Scientist: The target is a DUF2524 family protein from Bacillaceae: MVNQKLKEALIQVEIAERNLMDAQGNNDPQHYQRASLDIHYAQSLLNSVHGIIQDASQEEQQQYHRAQEMMRILEETHASL

The starting nanobody, numbered sequentially, is: DVQLVESGGGLVQAGGSLRLSCAASGFISSDNSMYWGRQAPGKGREWVSGILGLIGTTYYASSVKGRFTISRDNAKNTLYLQMNNLKPEDTALYYCATAVIETSGKRLLIIYWGQGTQVTVSS

Modelled complex:
Amino acid sequence: MVNQKLKEALIQVEIAERNLMDAQGNNDPQHYQRASLDIHYAQSLLNSVHGIIQDASQEEQQQYHRAQEMMRILEETHASL
Amino acid sequence: DVQLVESGGGLVQAGGSLRLSCAASGFISSDNSMYWGRQAPGKGREWVSGILGLIGTTYYASSVKGRFTISRDNAKNTLYLQMNNLKPEDTALYYCATAVIETSGKRLLIIYWGQGTQVTVSS
């Protein structure tokens, strides 16, 4: 359902954020690569919600758009490392 | 500038409780993720708990889940960590951190750290 799929995607975006911050703090190839994988996975989950987000509540649609903006920031931050 | 000041640490016996506070100032809002981390002597830093800015969910490391509770008072711009049933292995420097989106040039997520407050749990 939209709620469950969106919740899973939002959780994965937060995991990607946390692991990217670990990569900033530890600055080694293993943490950098893990952050890249987390970002890609989170984006794939968000992509899976795209076709059904119009059926979601206004609050859920806002969360989805905030998550997409956060993903752009995470990708830019990862690329700057 | 972002400033984070921790307080509430101290010496406590195993099984005891402490409440840590992190007073934040600068450009911090409820949209910023905030975290507690800790560093034991001779060990790397680890995340203990966080309130994530995207949907406001809480995160706990498995070693503290069920014993620690994170909370935030947005009116006071203060993050809290209630630590119950403390164990000697909880002994560490505890610090708060926040992730802030820098808006000059590229939009990057930047971490700011406090200096920390010492928690020592005696057996």

Colleague: All structures and mutation effects here come from computational prediction, not measurement.

Scientist: What does S33L, in the binder's CDR1, do?

Colleague: It is expected to reduce affinity. Ser33 hydrogen-bonds to target Glu17, which a leucine side chain cannot do. That may be the cost, though the mutant has no reliably modelled pose.

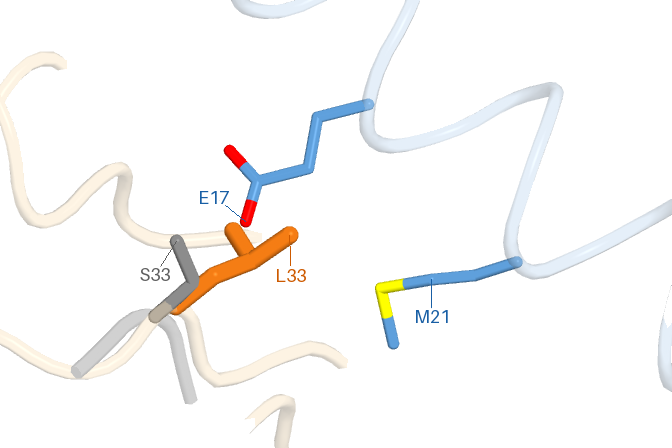
S33L near target Glu17 and Met21, with the old side chain gray, the new one orange and target residues blue. Dashes in these pictures mark polar contacts in a single prediction; some don't hold up in repeat predictions, and the text doesn't count them.

Scientist: And S33K/Y35R/R107F/I111L, across CDR1 and CDR3?

Colleague: Expected affinity falls sharply. In the template, Ser33 bonds to target Glu17, Tyr35 and Ile111 meet target Met21, and Arg107 pairs with target Glu69. The mutant's placement is too uncertain to show which loss matters.

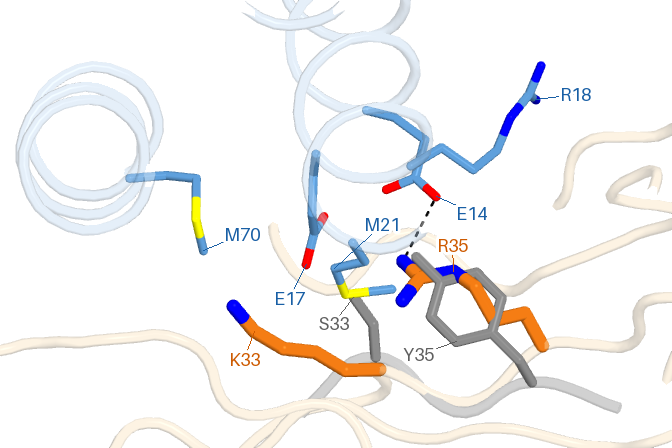
Y35R and S33K among target Glu14, Glu17, Arg18 and Met21.

Scientist: What about I111T alone, in CDR3?

Colleague: This is expected to enhance affinity, and it becomes the template. Threonine keeps isoleucine's contact with target Met21 and replaces packing against target Gln24 with a hydrogen bond. Its hydroxyl plausibly suits that amide, although CDR2 contacts also shift.

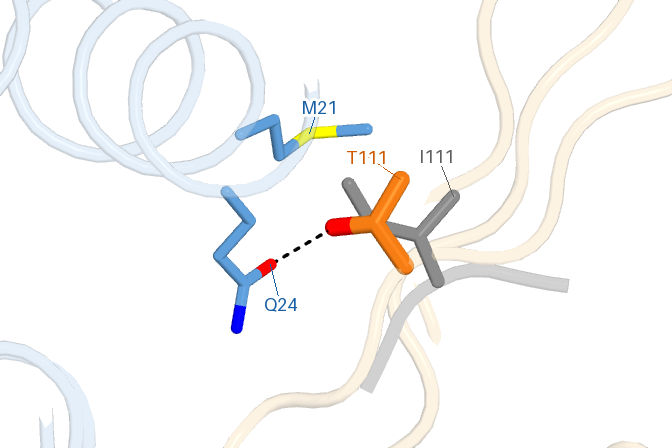
I111T beside target Met21 and Gln24.

Scientist: How does L54I/Y59N/T98A/L109D fare?

Colleague: It is expected to reduce affinity. Binder position 59 loses target Glu14 and Arg18, while 109 loses target Glu17, Gln24 and Thr77. An aspartate near Glu17 may be repelled, but this trial cannot separate the mutations.

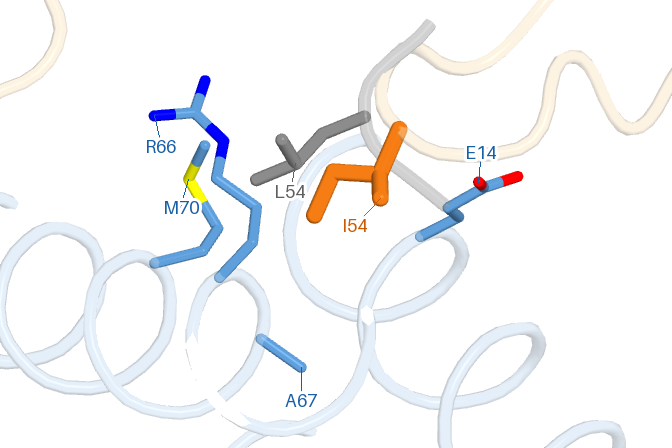
L54I near target Arg66 and Met70, with the old binder overlaid on the new pose.

Scientist: What happens with L54V/T57H/Y59D/A97W?

Colleague: A large reduction in affinity is expected. Binder Asp59 forms a salt bridge with target Arg18, but position 54 trades target Arg66, Glu69 and Met70 for Gln63. Binder Ser33 also loses target Glu17, and Tyr35 and Trp47 leave target Met21, which suggests broad disruption.

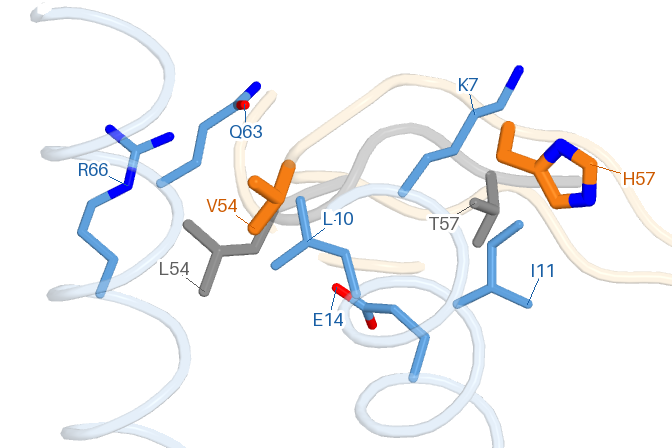
L54V and T57H near target Ile11 and Gln63, with the old binder overlaid on the new pose.

Scientist: And L52P/Y59T/A99L/I110L?

Colleague: Predicted affinity drops. The larger Leu99 reaches target Glu17 as well as Met21, but Thr59 lacks tyrosine's contacts with target Glu14 and Arg18. The binder's framework Trp47 also loses target Met21 and Asp22, and these losses may outweigh the gain.

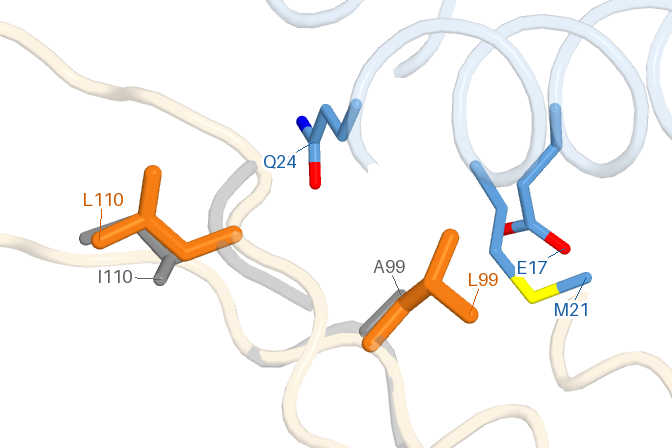
A99L and I110L beside target Glu17, Met21 and Gln24.

Scientist: What does T57S do in CDR2?

Colleague: Affinity is expected to stay about the same, so the template stands. Threonine rests against target Leu10, whereas serine hydrogen-bonds to target Glu14, apparently an even exchange.

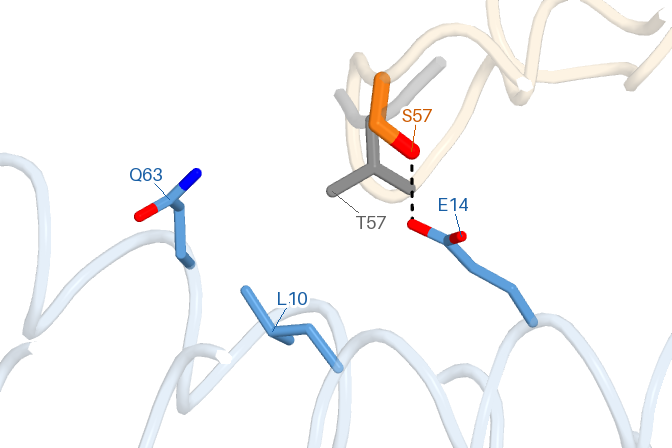
T57S near target Leu10, Glu14 and Gln63.

Scientist: How about S33P/G56Y/T57L/L109Y?

Colleague: That combination is expected to reduce affinity. Binder Pro33 touches target Glu17 without serine's hydrogen bond. Tyr109 lies against target Ile73 and Leu74, giving up leucine's contacts with Glu17 and Gln24. Either change could contribute, as could those in CDR2.

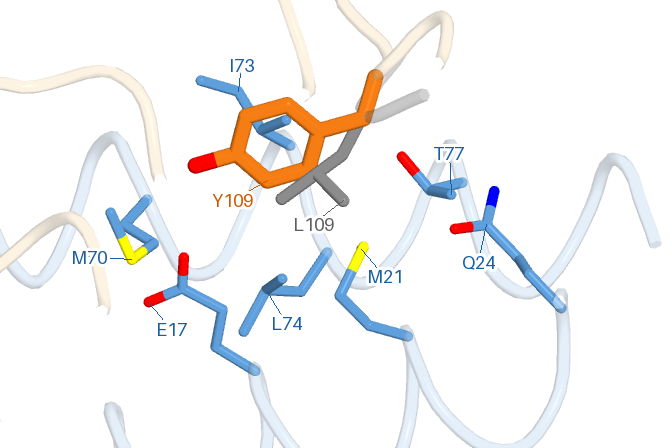
L109Y among target Glu17, Gln24, Ile73, Leu74 and Thr77.

Scientist: And A99S, in CDR3?

Colleague: Lower affinity is expected. Serine keeps alanine's packing against target Met21 and adds a hydrogen bond to target Glu17, so the contacts don't explain the result. Perhaps burying a hydroxyl costs more than the bond returns.

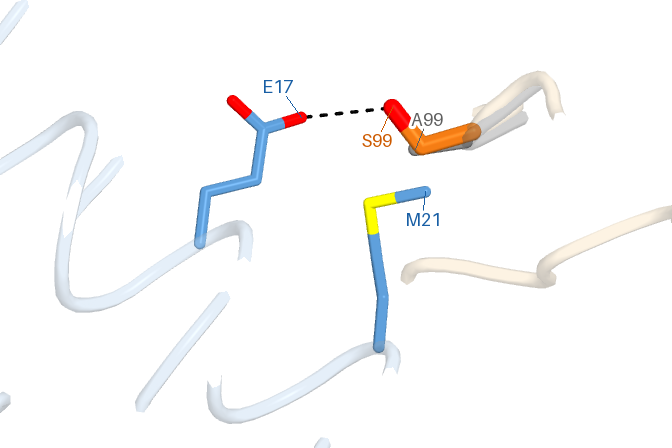
A99S beside target Glu17 and Met21.

Scientist: What about I101L, in the same loop?

Colleague: It is expected to reduce affinity. Both isomers touch target Ile73, but with leucine, binder Arg107 loses its own contact there while Leu109 gains one. Isoleucine's branching may fit this hydrophobic patch better.

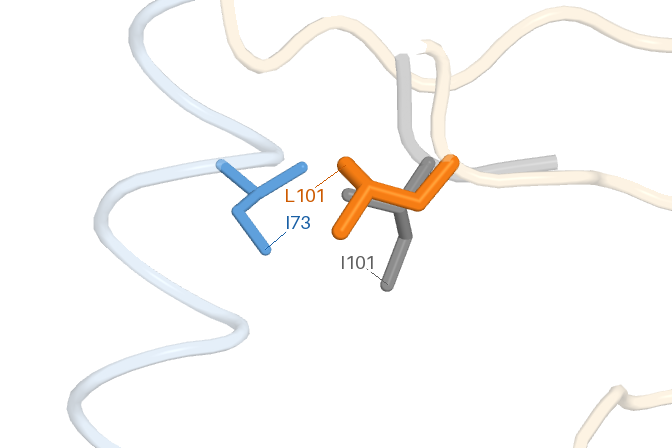
I101L against target Ile73.

Scientist: What comes of L52G, in CDR2?

Colleague: Enhanced affinity is expected, and this becomes the template. Leucine lies against target Glu14 and Glu17, while glycine only grazes Glu14. However, binder Leu54 now reaches target Leu10 and Val13 and makes a backbone hydrogen bond to Glu14. Removing the side chain may let the loop settle against the helix, despite some lost contacts.

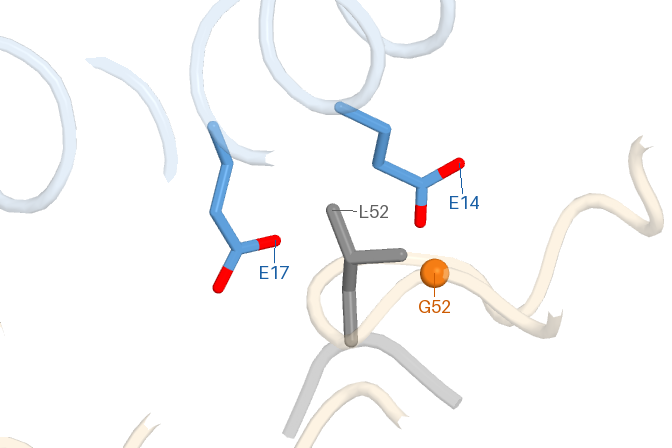
L52G beside target Glu14 and Glu17.

Scientist: And T57S on this template?

Colleague: Expected affinity is essentially unchanged, so threonine stays. Both residues bond to target Glu14 through backbone and hydroxyl, suggesting that the methyl group matters little.

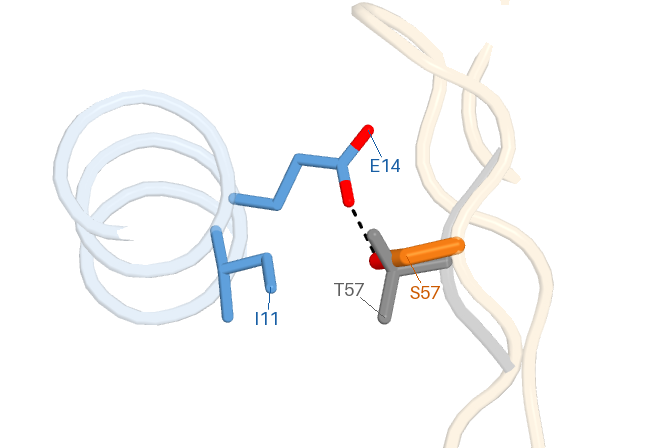
T57S near target Ile11 and Glu14.

Scientist: How does I55R/T57H/Y59Q/L108K do?

Colleague: It is expected to reduce affinity greatly. Binder His57 loses threonine's bonds to target Glu14, and Gln59 hydrogen-bonds to target Arg18 instead of packing against it. Arg55 keeps isoleucine's contacts, while Lys108 moves from target Glu76 to Thr77. Binder Tyr35 and Trp47 also lose packing, so the damage may be shared.

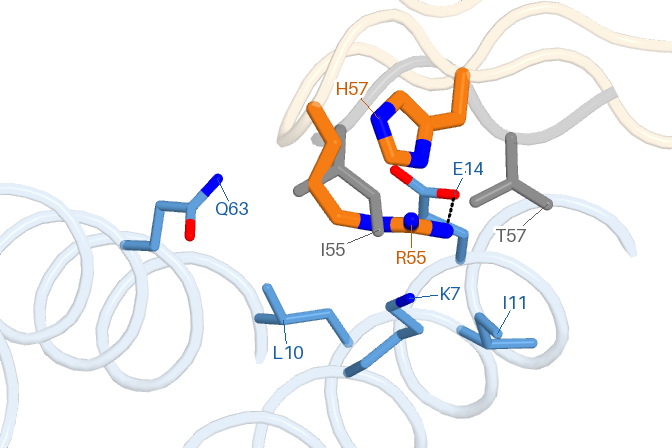
I55R and T57H near target Leu10, Ile11 and Glu14.

Scientist: What about I28V/T57S/E102V/T111I?

Colleague: This set is expected to enhance affinity and becomes the template. Binder positions 28 and 102 make no stable target contact before or after, and Ser57 keeps the bonds to target Glu14. Restored Ile111 trades the side-chain hydrogen bond to target Gln24 for packing. Elsewhere, Ile55 gains target Ile11 and Leu108 gains target Ser80, but no single mutation can take the credit.

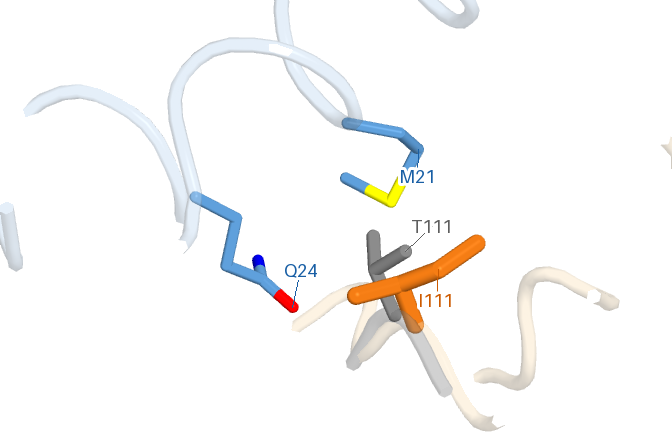
T111I beside target Met21 and Gln24.

Scientist: And K106N, in CDR3?

Colleague: Little change in affinity is expected, and the template keeps lysine. Its salt bridge to target Glu76 gives way to simple contact, so that charge pair seems dispensable.

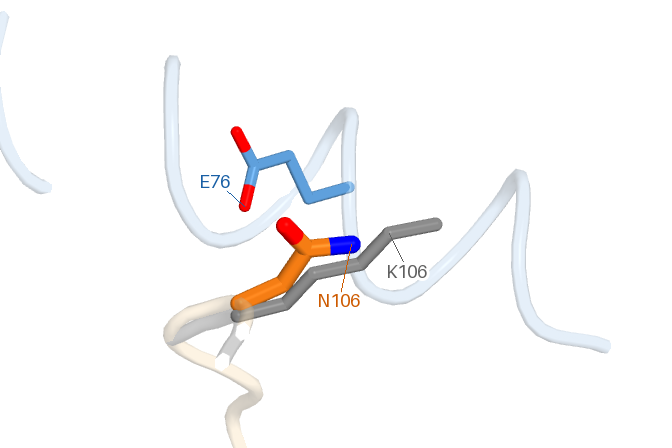
K106N beside target Glu76.

Scientist: What happens with Y35R/L54V/G56M/Y59F?

Colleague: Predicted affinity falls steeply. Binder Arg35 gains a salt bridge to target Glu17, and positions 56 and 59 keep their contacts. But Val54 lacks leucine's contact with target Val13, and binder Asp31 and Lys106 lose their salt bridges to target Arg66 and Glu76. Arginine beside target Arg18 may also be unfavorable, though the cause isn't isolated.

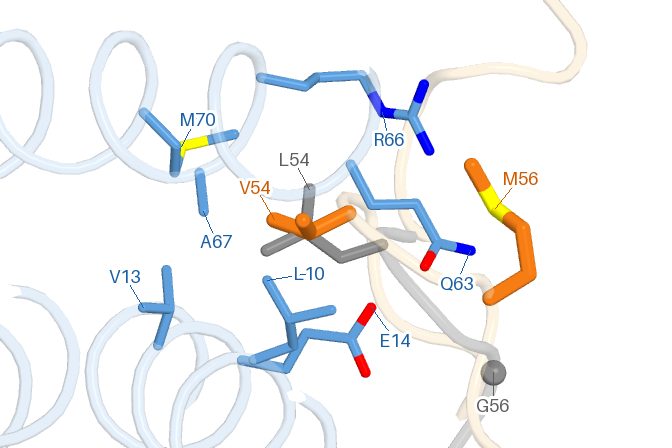
L54V and G56M among target Val13, Glu14, Arg66 and Met70.

Scientist: How about A99S/S104N/I110R/I111T?

Colleague: These CDR3 mutations are expected to reduce affinity. Ser99 and Thr111 add hydrogen bonds to target Glu17 and Gln24, while positions 104 and 110 have little or no contact. Binder Tyr35 loses target Arg18, and Trp47 loses target Met21. A99S may contribute, given its result alone.

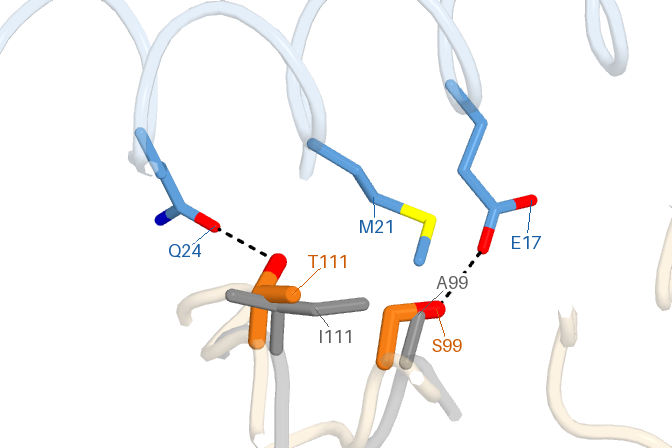
I111T and A99S near target Glu17, Met21 and Gln24.

Scientist: Which design is best overall?

Colleague: The one carrying I28V/L52G/T57S/E102V, with position 111 back to isoleucine. Its interface is confidently modelled, and its expected affinity is far above the starting design's: DVQLVESGGGLVQAGGSLRLSCAASGFVSSDNSMYWGRQAPGKGREWVSGIGGLIGSTYYASSVKGRFTISRDNAKNTLYLQMNNLKPEDTALYYCATAVIVTSGKRLLIIYWGQGTQVTVSS

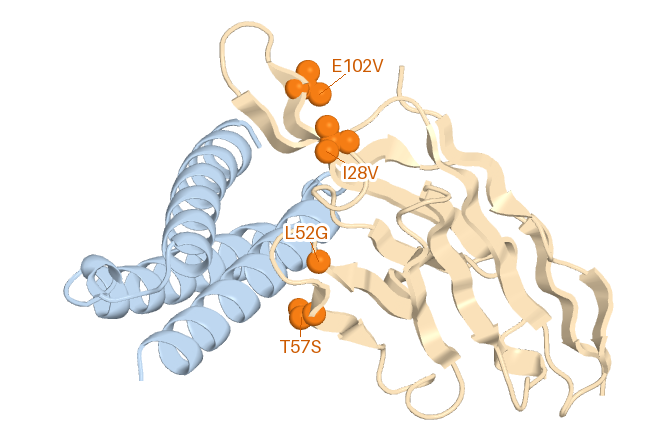
The final complex, with the target pale blue, the binder pale orange and side chains that differ from the start as orange spheres.

Scientist: So what does this target want from a binder?

Colleague: The predictions favor a CDR2 whose backbone, from 54 to 57, hydrogen-bonds to target Glu14, with glycine at 52 and serine or threonine at 57. Hydrophobic Leu54 and Ile55 cover target Leu10, Ile11, Val13 and Ala67. In CDR1, a small hydroxyl at 33 meets target Glu17, and Asp31 pairs with target Arg66. Aromatics at binder 35, 47 and 59 surround target Arg18.

In CDR3, they favor nonpolar Ala99, Leu109 and Ile111 around target Met21, though threonine at 111 helps in an earlier template. Ile101 and Arg107 cover target Ile73, with Arg107 also pairing with target Glu69.

They disfavor leucine at binder 33 or 101 and serine at 99, as well as the tested combinations that replace Tyr35, Leu54, Tyr59 or Leu109 or put histidine at 57. An added hydrogen bond or salt bridge does not reliably enhance predicted affinity, especially when existing packing is lost.